# Editing a minibinder against a HepT toxin

The target is a HepT family RNase toxin from a type VII toxin-antitoxin system of Thermoproteaceae: MAVIGRLLRIIEEREALLDRYSPDELSDIKTYYSAIYLLQTQAQALIDLAQRAATLMGMEVSGYVDAGEKLSILGVISPEDLRLYKSIVTFRNIVVHQYAVVDLEVIRRIIANKEYRKVTELARKIASRINDP

The starting binder has 93 residues: MKMSKEEKKVEKLLDELYEFLLFVAPNPENLEKVYKRVKKLVLEYVRKNGKLPEEILKKAMKTLQKAVIDEENIEKAIKELEELIKKFEKENQ

Backbone model:
């Protein structure tokens, strides 16, 4: 079974679950942590997908940001896509390292504006360029 | 003058948060101005004192997020960060 296909399904499943939240529900602490977990795992799955894609195209990948840079060098993603990818990596790093408490209102904006759909769109763009048998 | 290891670490964290906040910023120019002000205050502290207390780092990151979610209170948040820095500087003397 193809790794890219499995990662894309994970990303899409996280989006579908995130779609079920309203911004108002995030005042509940359990709902808030669930949304954070879904966003974090969606971001991680995209990073894993980018690393796999760059590796399948013959690149050596030395870290999360490097995967996106290699895909940009290969023309798989645009400079604008690379900026988005880097912002997704930084979100994941901030959440994992616990150096900042991400403000509830930032998360509400992500949910209200469905910004997480950009993660799925980028994942689909990368996956469409890769033949992963 | 070369930046210390602590200065580089702190700068990286602030730059990463700024890059993330551009993802959701309604006013990227305002976010950039706030980011530069916060970064200057924090890195000057590290340059003078060698380390950044976690409390200052957390306040700096919250202040950056206010540039996205509560633009009206940005100046108040920056003043609160400055007051926190002054508090820690007195404790080091």
């Amino acid at each position: 079974m193809a790794v890219i296909g499995r990662l894309l399904r994970i990303i899409e499943e996280r989006e579908a679950l995130l779609d079920r939240y309203s911004p108002d529900e995030l005042s509940d602490i359990k709902t808030y942590y669930s949304a954070i977990y879904l966003l974090q795992t969606q971001a991680q799955a995209l990073i894993d997908l980018a690393q796999r894609a760059a590796t399948l195209m013959g690149m050596e990948v030395s870290g999360y940001v490097d995967a996106g840079e290699k895909l940009s060098i290969l023309g798989v993603i645009s400079p604008e896509d690379l900026r988005l990818y880097k912002s997704i990596v930084t979100f994941r790093n901030i959440v994992v390292h616990q150096y900042a408490v991400v403000d509830l209102e930032v998360i509400r904006r992500i949910i209200a504006n469905k910004e997480y759909r950009k993660v799925t769109e980028l994942a689909r763009k990368i996956a469409s360029r890769i033949n992963d048998p | 003058m070369k930046m210390s290891k602590e200065e580089k670490k702190v700068e990286k964290l602030l730059d990463e948060l700024y890059e993330f906040l551009l993802f959701v910023a309604p006013n990227p120019e305002n976010l950039e101005k706030v980011y530069k002000r916060v970064k200057k205050l924090v890195l000057e502290y590290v340059r003078k004192n060698g380390k950044l207390p976690e409390e200052i780092l957390k306040k700096a990151m919250k202040t950056l997020q206010k540039a996205v979610i509560d633009e009206e209170n940005i100046e108040k948040a920056i003043k609160e960060l400055e007051e926190l820095i002054k508090k820690f500087e007195k404790e080091n003397q």

The target site comprises two helical stretches, Arg83 to Ile94 and Glu105 to Val119, and a loop from Tyr99 to Asp103. The binder meets it mainly with helices 1 and 3. All structures and binding effects here come from computation, not experiment. Each mutant is compared with the parent, the best design so far, and edited positions always belong to the binder.

## 1. Positions 16 and 65

The edits are glutamate 16 to leucine and glutamine 65 to glycine. Glu16 lies against the target's Thr90, while Gln65 hydrogen-bonds to the target backbone at Val101 and Asp103. Is this mutant predicted to bind more tightly or more loosely?

Far more loosely, with no reliable binding arrangement, so the parent stays. Glycine removes the hydrogen-bonding side chain and may destabilize helix 3, though either edit could be responsible.

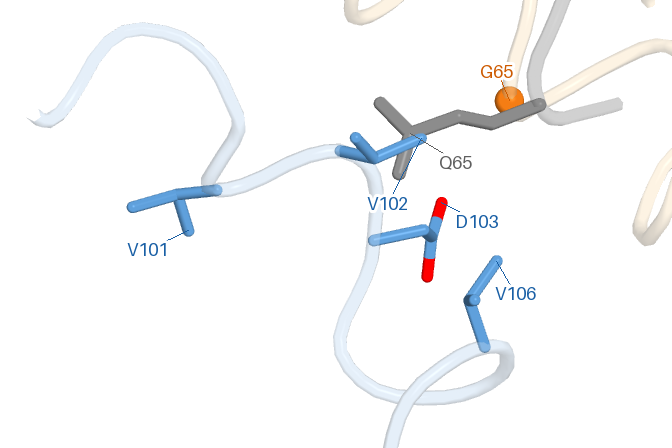
Glutamine 65 to glycine near target Val101, Val102, Asp103 and Val106, with the old side chain gray, the new orange and target residues blue. Only one of the repeated predictions is pictured each time, with dashes for its possible hydrogen bonds; the text goes by what most predictions agree on, which may be fewer bonds.

## 2. Positions 17, 19 and 65

This mutant changes leucine 17 to tyrosine, glutamate 19 to glutamine and glutamine 65 to tyrosine. Leu17 touches the target's Ile94, Glu19 grazes the helix around Ser87, and Gln65 holds the target loop. How does predicted binding shift, if at all?

Sharply downward, and the edits are dropped. Again no dependable complex emerges. Both mutants replace Gln65, suggesting that its amide matters, but neither isolates it.

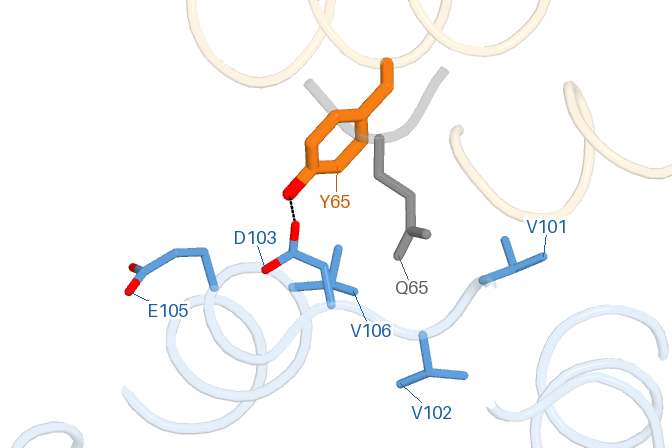
Glutamine 65 to tyrosine near target Val101, Val102, Asp103, Glu105 and Val106.

## 3. Positions 23, 26 and 30

Phe23 rests on the target's Leu84, Glu115 and Lys118, loop residue Pro26 brushes its Arg109, and Asn30 in helix 2 makes no lasting contact. Are phenylalanine 23 to tryptophan, proline 26 to aspartate and asparagine 30 to phenylalanine tolerated?

Yes, and predicted affinity improves greatly, making this the parent. Trp23 reaches the target's Leu84, Ile88, Phe91, Ile110, Glu115 and Val119. Asp26 forms a salt bridge with Arg109, despite the like charge of nearby Glu115, while Phe30 has no steady partner. A better-filled hydrophobic pocket and the charge pair probably share the credit.

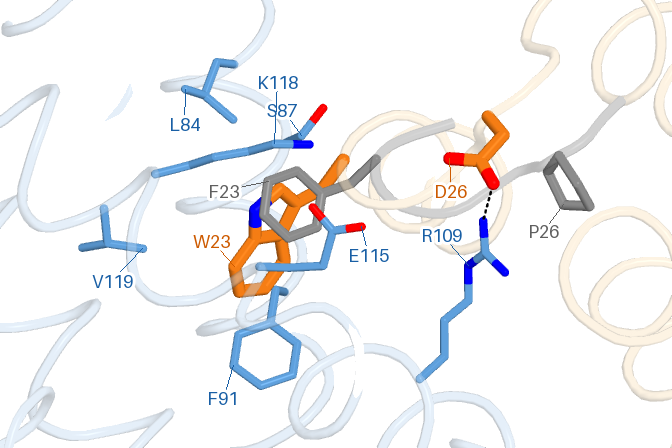
Phenylalanine 23 to tryptophan and proline 26 to aspartate near target Leu84, Phe91, Arg109, Glu115 and Val119.

## 4. Positions 19, 23 and 24

Glu19 now contacts the target's Ser87 and Thr90, Trp23 fills the pocket, and Val24 meets Arg109, Ile110 and Glu115. Do glutamate 19 to leucine, tryptophan 23 to phenylalanine and valine 24 to isoleucine strengthen the hold?

No, modelled binding gets much weaker, and the parent stands. Phe23 reaches only the target's Leu84 and Ser87, Leu19 shifts to Lys86, and Ile24 leaves Ile110. The smaller ring may underfill the pocket.

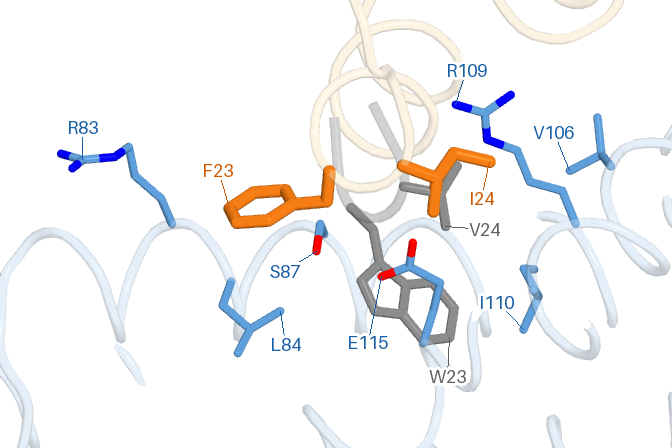
Tryptophan 23 to phenylalanine and valine 24 to isoleucine near target Leu84, Ser87, Arg109, Ile110 and Glu115.

## 5. Position 19

Glu19 lies on the target's Thr90 and makes a backbone hydrogen bond with Ser87. Is glutamate 19 to leucine alone a help, a hindrance or neither?

Neither, by prediction, and it is not kept. Leucine preserves both contacts, so the charge seems dispensable. This edit alone cannot explain mutant 4.

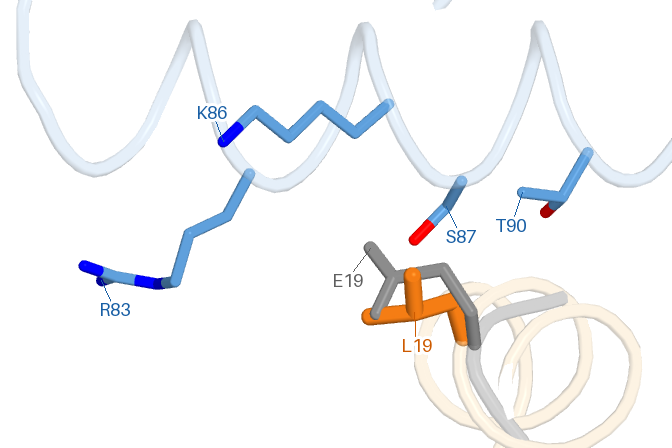
Glutamate 19 to leucine near target Arg83, Lys86, Ser87 and Thr90.

## 6. Positions 16 and 68

Glu16 leans on the target's Thr90, and Val68 in helix 3 on its Arg109. Does binding survive glutamate 16 to lysine and valine 68 to lysine intact?

No, it is predicted to weaken greatly, and both edits are discarded. Lys16 still meets Thr90, but Lys68 only skims Arg109. Repulsion between those two positive side chains is plausible, though Lys16 may also contribute.

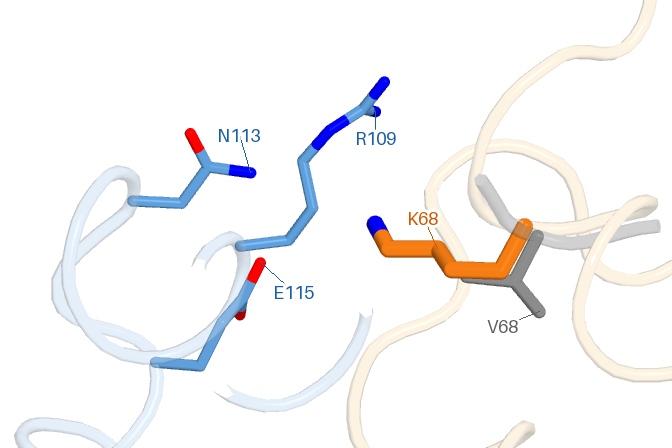
Valine 68 to lysine near target Arg109, Asn113 and Glu115.

## 7. Positions 17 and 23

Leu17 now just grazes the target's Ile94, while Trp23 occupies the pocket. Do leucine 17 to phenylalanine and tryptophan 23 to phenylalanine give a tighter or a looser binder?

A looser one in the model, so the parent remains. Phe17 settles against Ile94, but Phe23 loses the target's Ile88, Phe91, Ile110 and Val119. The emptier pocket is again the likely cost.

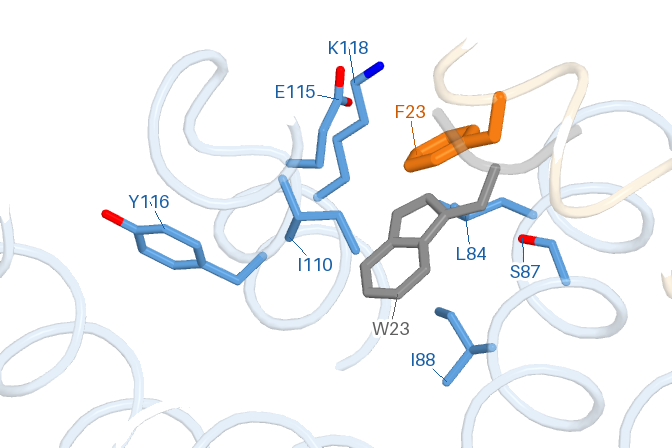
Tryptophan 23 to phenylalanine near target Leu84, Ile88, Ile110, Glu115 and Lys118.

## 8. Position 24

Val24 touches the target's Ile110 and Glu115 and makes a backbone hydrogen bond with Arg109. How does binding shift with valine 24 to isoleucine alone?

Upward, by prediction, and this becomes the parent. Ile24 keeps the same partners, so the contacts do not explain the gain, although its extra carbon may fit more snugly. Suspicion for mutant 4 now falls mainly on Phe23.

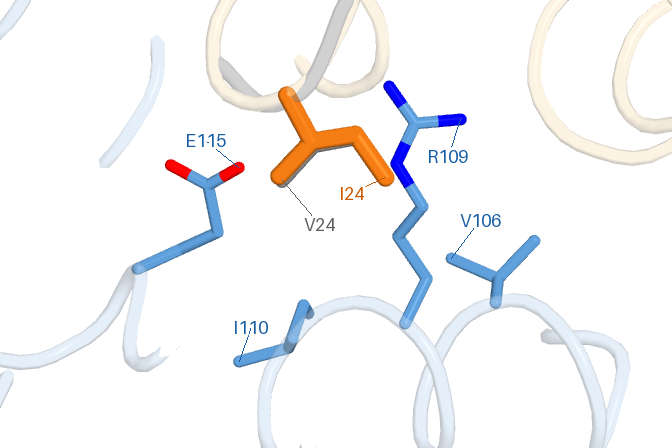
Valine 24 to isoleucine near target Val106, Arg109, Ile110 and Glu115.

## 9. Position 25

Ala25, in the loop after helix 1, has only a faint contact with the target's Arg109. Is alanine 25 to serine tolerated without loss of affinity?

No, predicted affinity falls, and alanine stays. Serine finds no steady target partner, but so small a contact change hardly explains the loss.

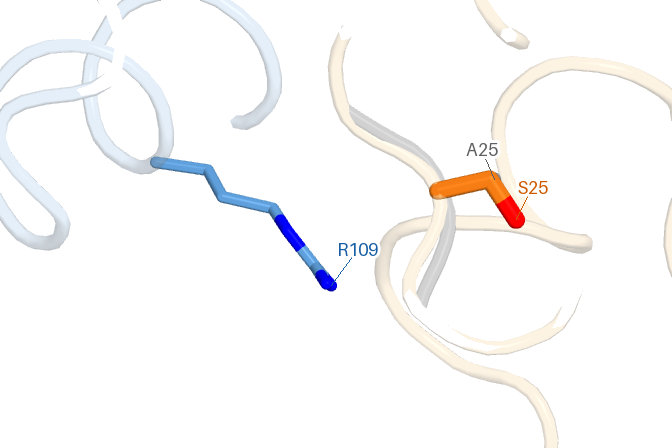
Alanine 25 to serine near target Arg109.

## 10. Position 16

Glu16 sits against the target's Thr90. Does glutamate 16 to valine strengthen the hold?

No, computed binding stays roughly where it was, and the parent is kept. Valine touches both Thr90 and the target's Ile94, so its added hydrophobic contact may simply offset whatever glutamate offers.

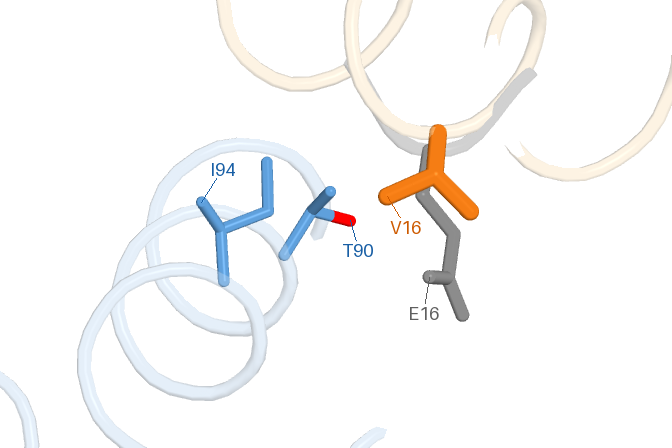
Glutamate 16 to valine near target Thr90 and Ile94.

## 11. Positions 16, 23 and 26

Glu16 meets the target's Thr90, Trp23 fills the pocket, and Asp26 pairs with Arg109. What is the verdict on glutamate 16 to lysine, tryptophan 23 to phenylalanine and aspartate 26 to proline?

A large predicted hindrance, and none is kept. Lys16 makes only glancing contacts, and Pro26 loses the salt bridge. Phe23 retains most pocket partners this time, so the missing charge pair or the lysine may matter as much as ring size.

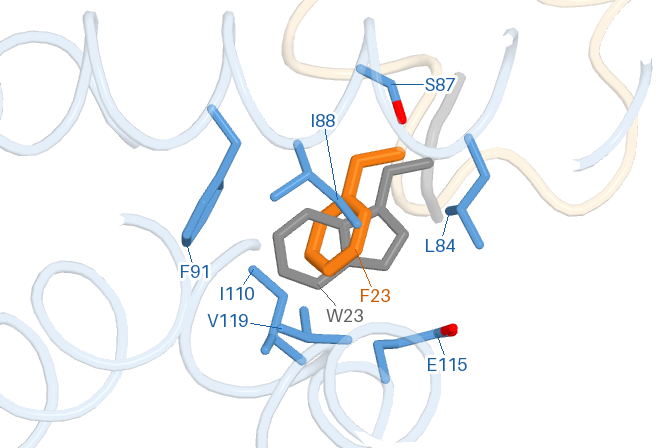
Tryptophan 23 to phenylalanine near target Leu84, Ile88, Phe91, Ile110 and Val119.

## 12. Positions 13 and 24

Leu13 skims the target's Gln98, and Ile24 nestles against its Ile110 and Glu115. Does binding survive leucine 13 to serine and isoleucine 24 to glutamine?

No, predicted binding weakens severely, leaving no trustworthy complex, and the parent stands. A polar amide probably suits the surface of Ile110 poorly, though losing Leu13 could also unsettle the binder's fold.

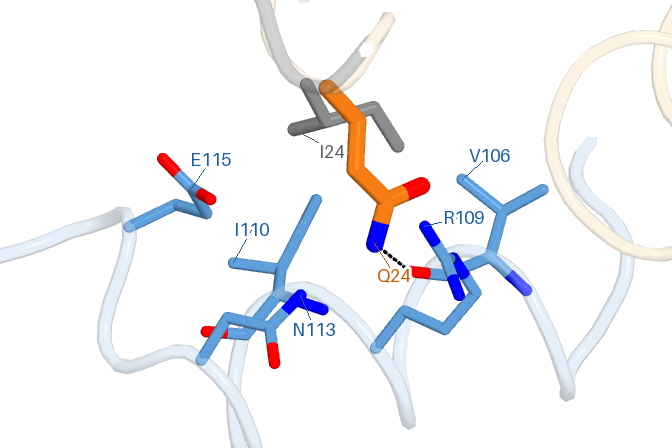
Isoleucine 24 to glutamine near target Val106, Arg109, Ile110 and Glu115.

## 13. Positions 16 and 69

Glu16 contacts the target's Thr90, and Ile69 in helix 3 its Glu105 and Val106. With glutamate 16 to aspartate and isoleucine 69 to threonine, is binding tighter or looser?

Tighter, as modelled, and both edits enter the parent. Asp16 touches the target's Thr90, Ile94 and Tyr99 and hydrogen-bonds to Tyr99, while Thr69 keeps isoleucine's partners. The shorter acid may be better placed for that bond, but the edits are not separated.

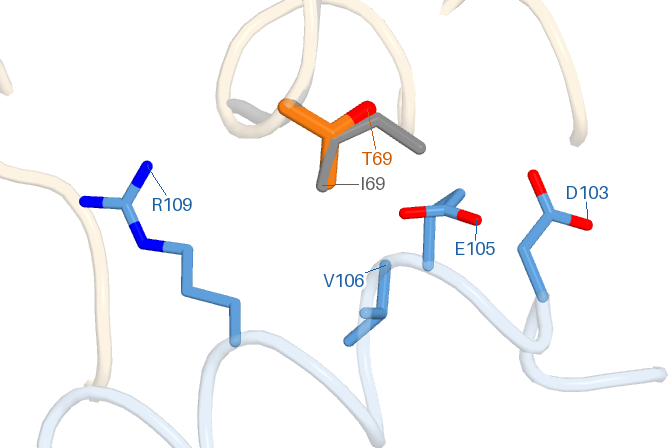
Isoleucine 69 to threonine near target Asp103, Glu105, Val106 and Arg109.

## 14. Position 16

Asp16 lies among the target's Thr90, Ile94 and Tyr99. How does binding shift with aspartate 16 to tyrosine?

Downward, by prediction, so aspartate stays. Tyr16 keeps Thr90 and Ile94 but loses Tyr99. This supports a role for the hydrogen bond, which glutamate and valine also lack.

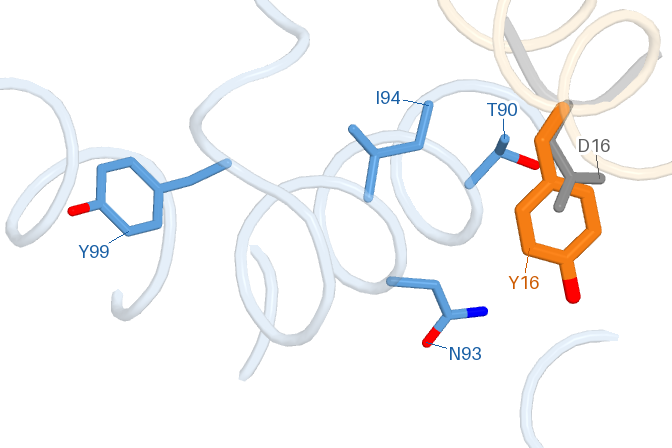
Aspartate 16 to tyrosine near target Thr90, Asn93, Ile94 and Tyr99.

## 15. Positions 17 and 61

Leu17 brushes the target's Ile94, and Met61 in helix 3 rests on its Ala100. Are leucine 17 to methionine and methionine 61 to serine tolerated?

Yes, with predicted affinity about unchanged, and the parent is retained. Both new residues only graze the target, while the binder's Leu13 picks up Ala100, perhaps compensating for Met61.

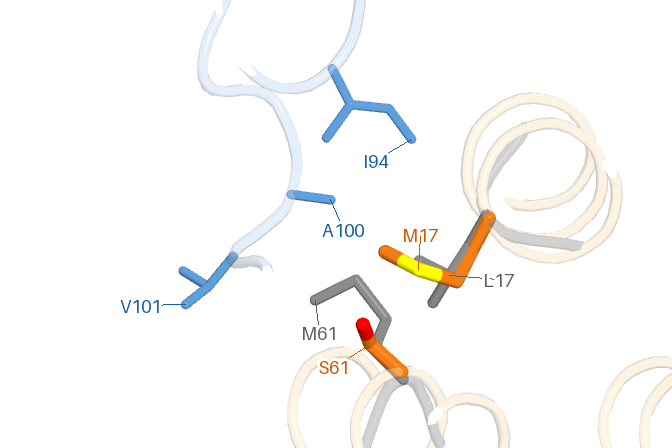
Leucine 17 to methionine and methionine 61 to serine near target Ile94, Ala100 and Val101.

## 16. Positions 20 and 25

Phe20 spans the target's Phe91, Ile94, Val102, Val106 and Ile110, and Ala25 lightly touches its Arg109. Do phenylalanine 20 to leucine and alanine 25 to leucine strengthen the hold?

No, modelled binding weakens, and both are dropped. Leu20 reaches only Phe91 and Ile94, and Leu25 has no steady partner. Leucine seems too small to span the patch, but replacing Ala25 is also costly in mutant 9.

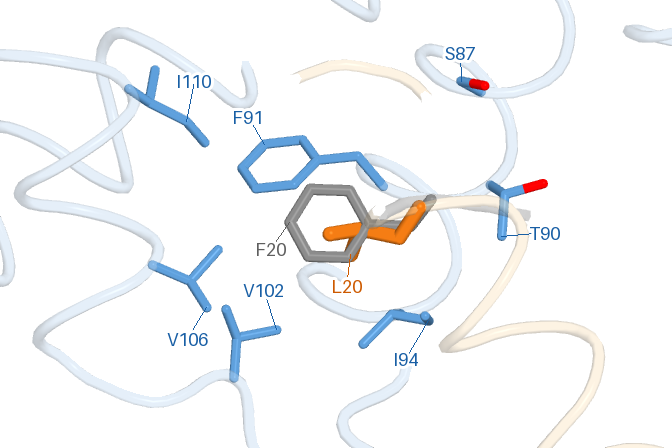
Phenylalanine 20 to leucine near target Phe91, Ile94, Val102, Val106 and Ile110.

## What the target wants

The best design is mutant 13, predicted to bind far better than the start. It carries Asp16, Trp23, Ile24, Asp26, Phe30 and Thr69: MKMSKEEKKVEKLLDDLYEFLLWIADNPEFLEKVYKRVKKLVLEYVRKNGKLPEEILKKAMKTLQKAVTDEENIEKAIKELEELIKKFEKENQ

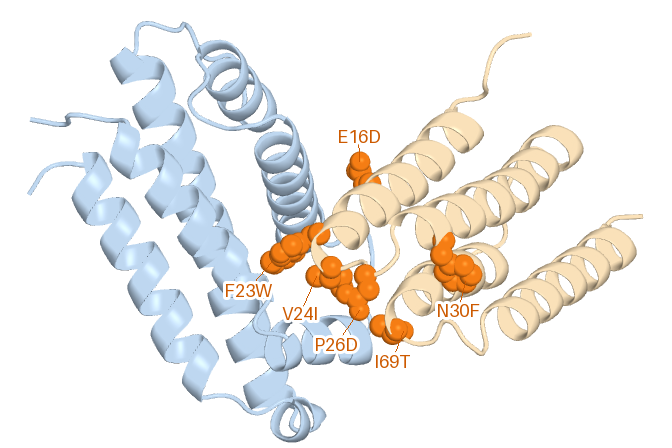
The final complex, with the target pale blue, the binder pale orange and changed side chains as orange spheres.

The predictions favor a hydrophobic center on binder helix 1: phenylalanine at 20 across the target's Phe91 and Val106, tryptophan at 23 in the pocket between Leu84 and Val119, and isoleucine at 24 against Ile110. Around it they favor polar anchors, with Asp16 bonding to the target's Tyr99, Asp26 pairing with Arg109, and Gln65 holding the loop backbone. Binder positions 17, 19 and 61 accept some substitutions, while the separate value of Phe30 and Thr69 is unknown.

The predictions argue against replacing Ala25 or putting tyrosine at 16. On the weaker evidence of combined edits, they also disfavor smaller side chains at 20 or 23, a polar one at 24, lysine at 16 or 68, and the loss of Gln65.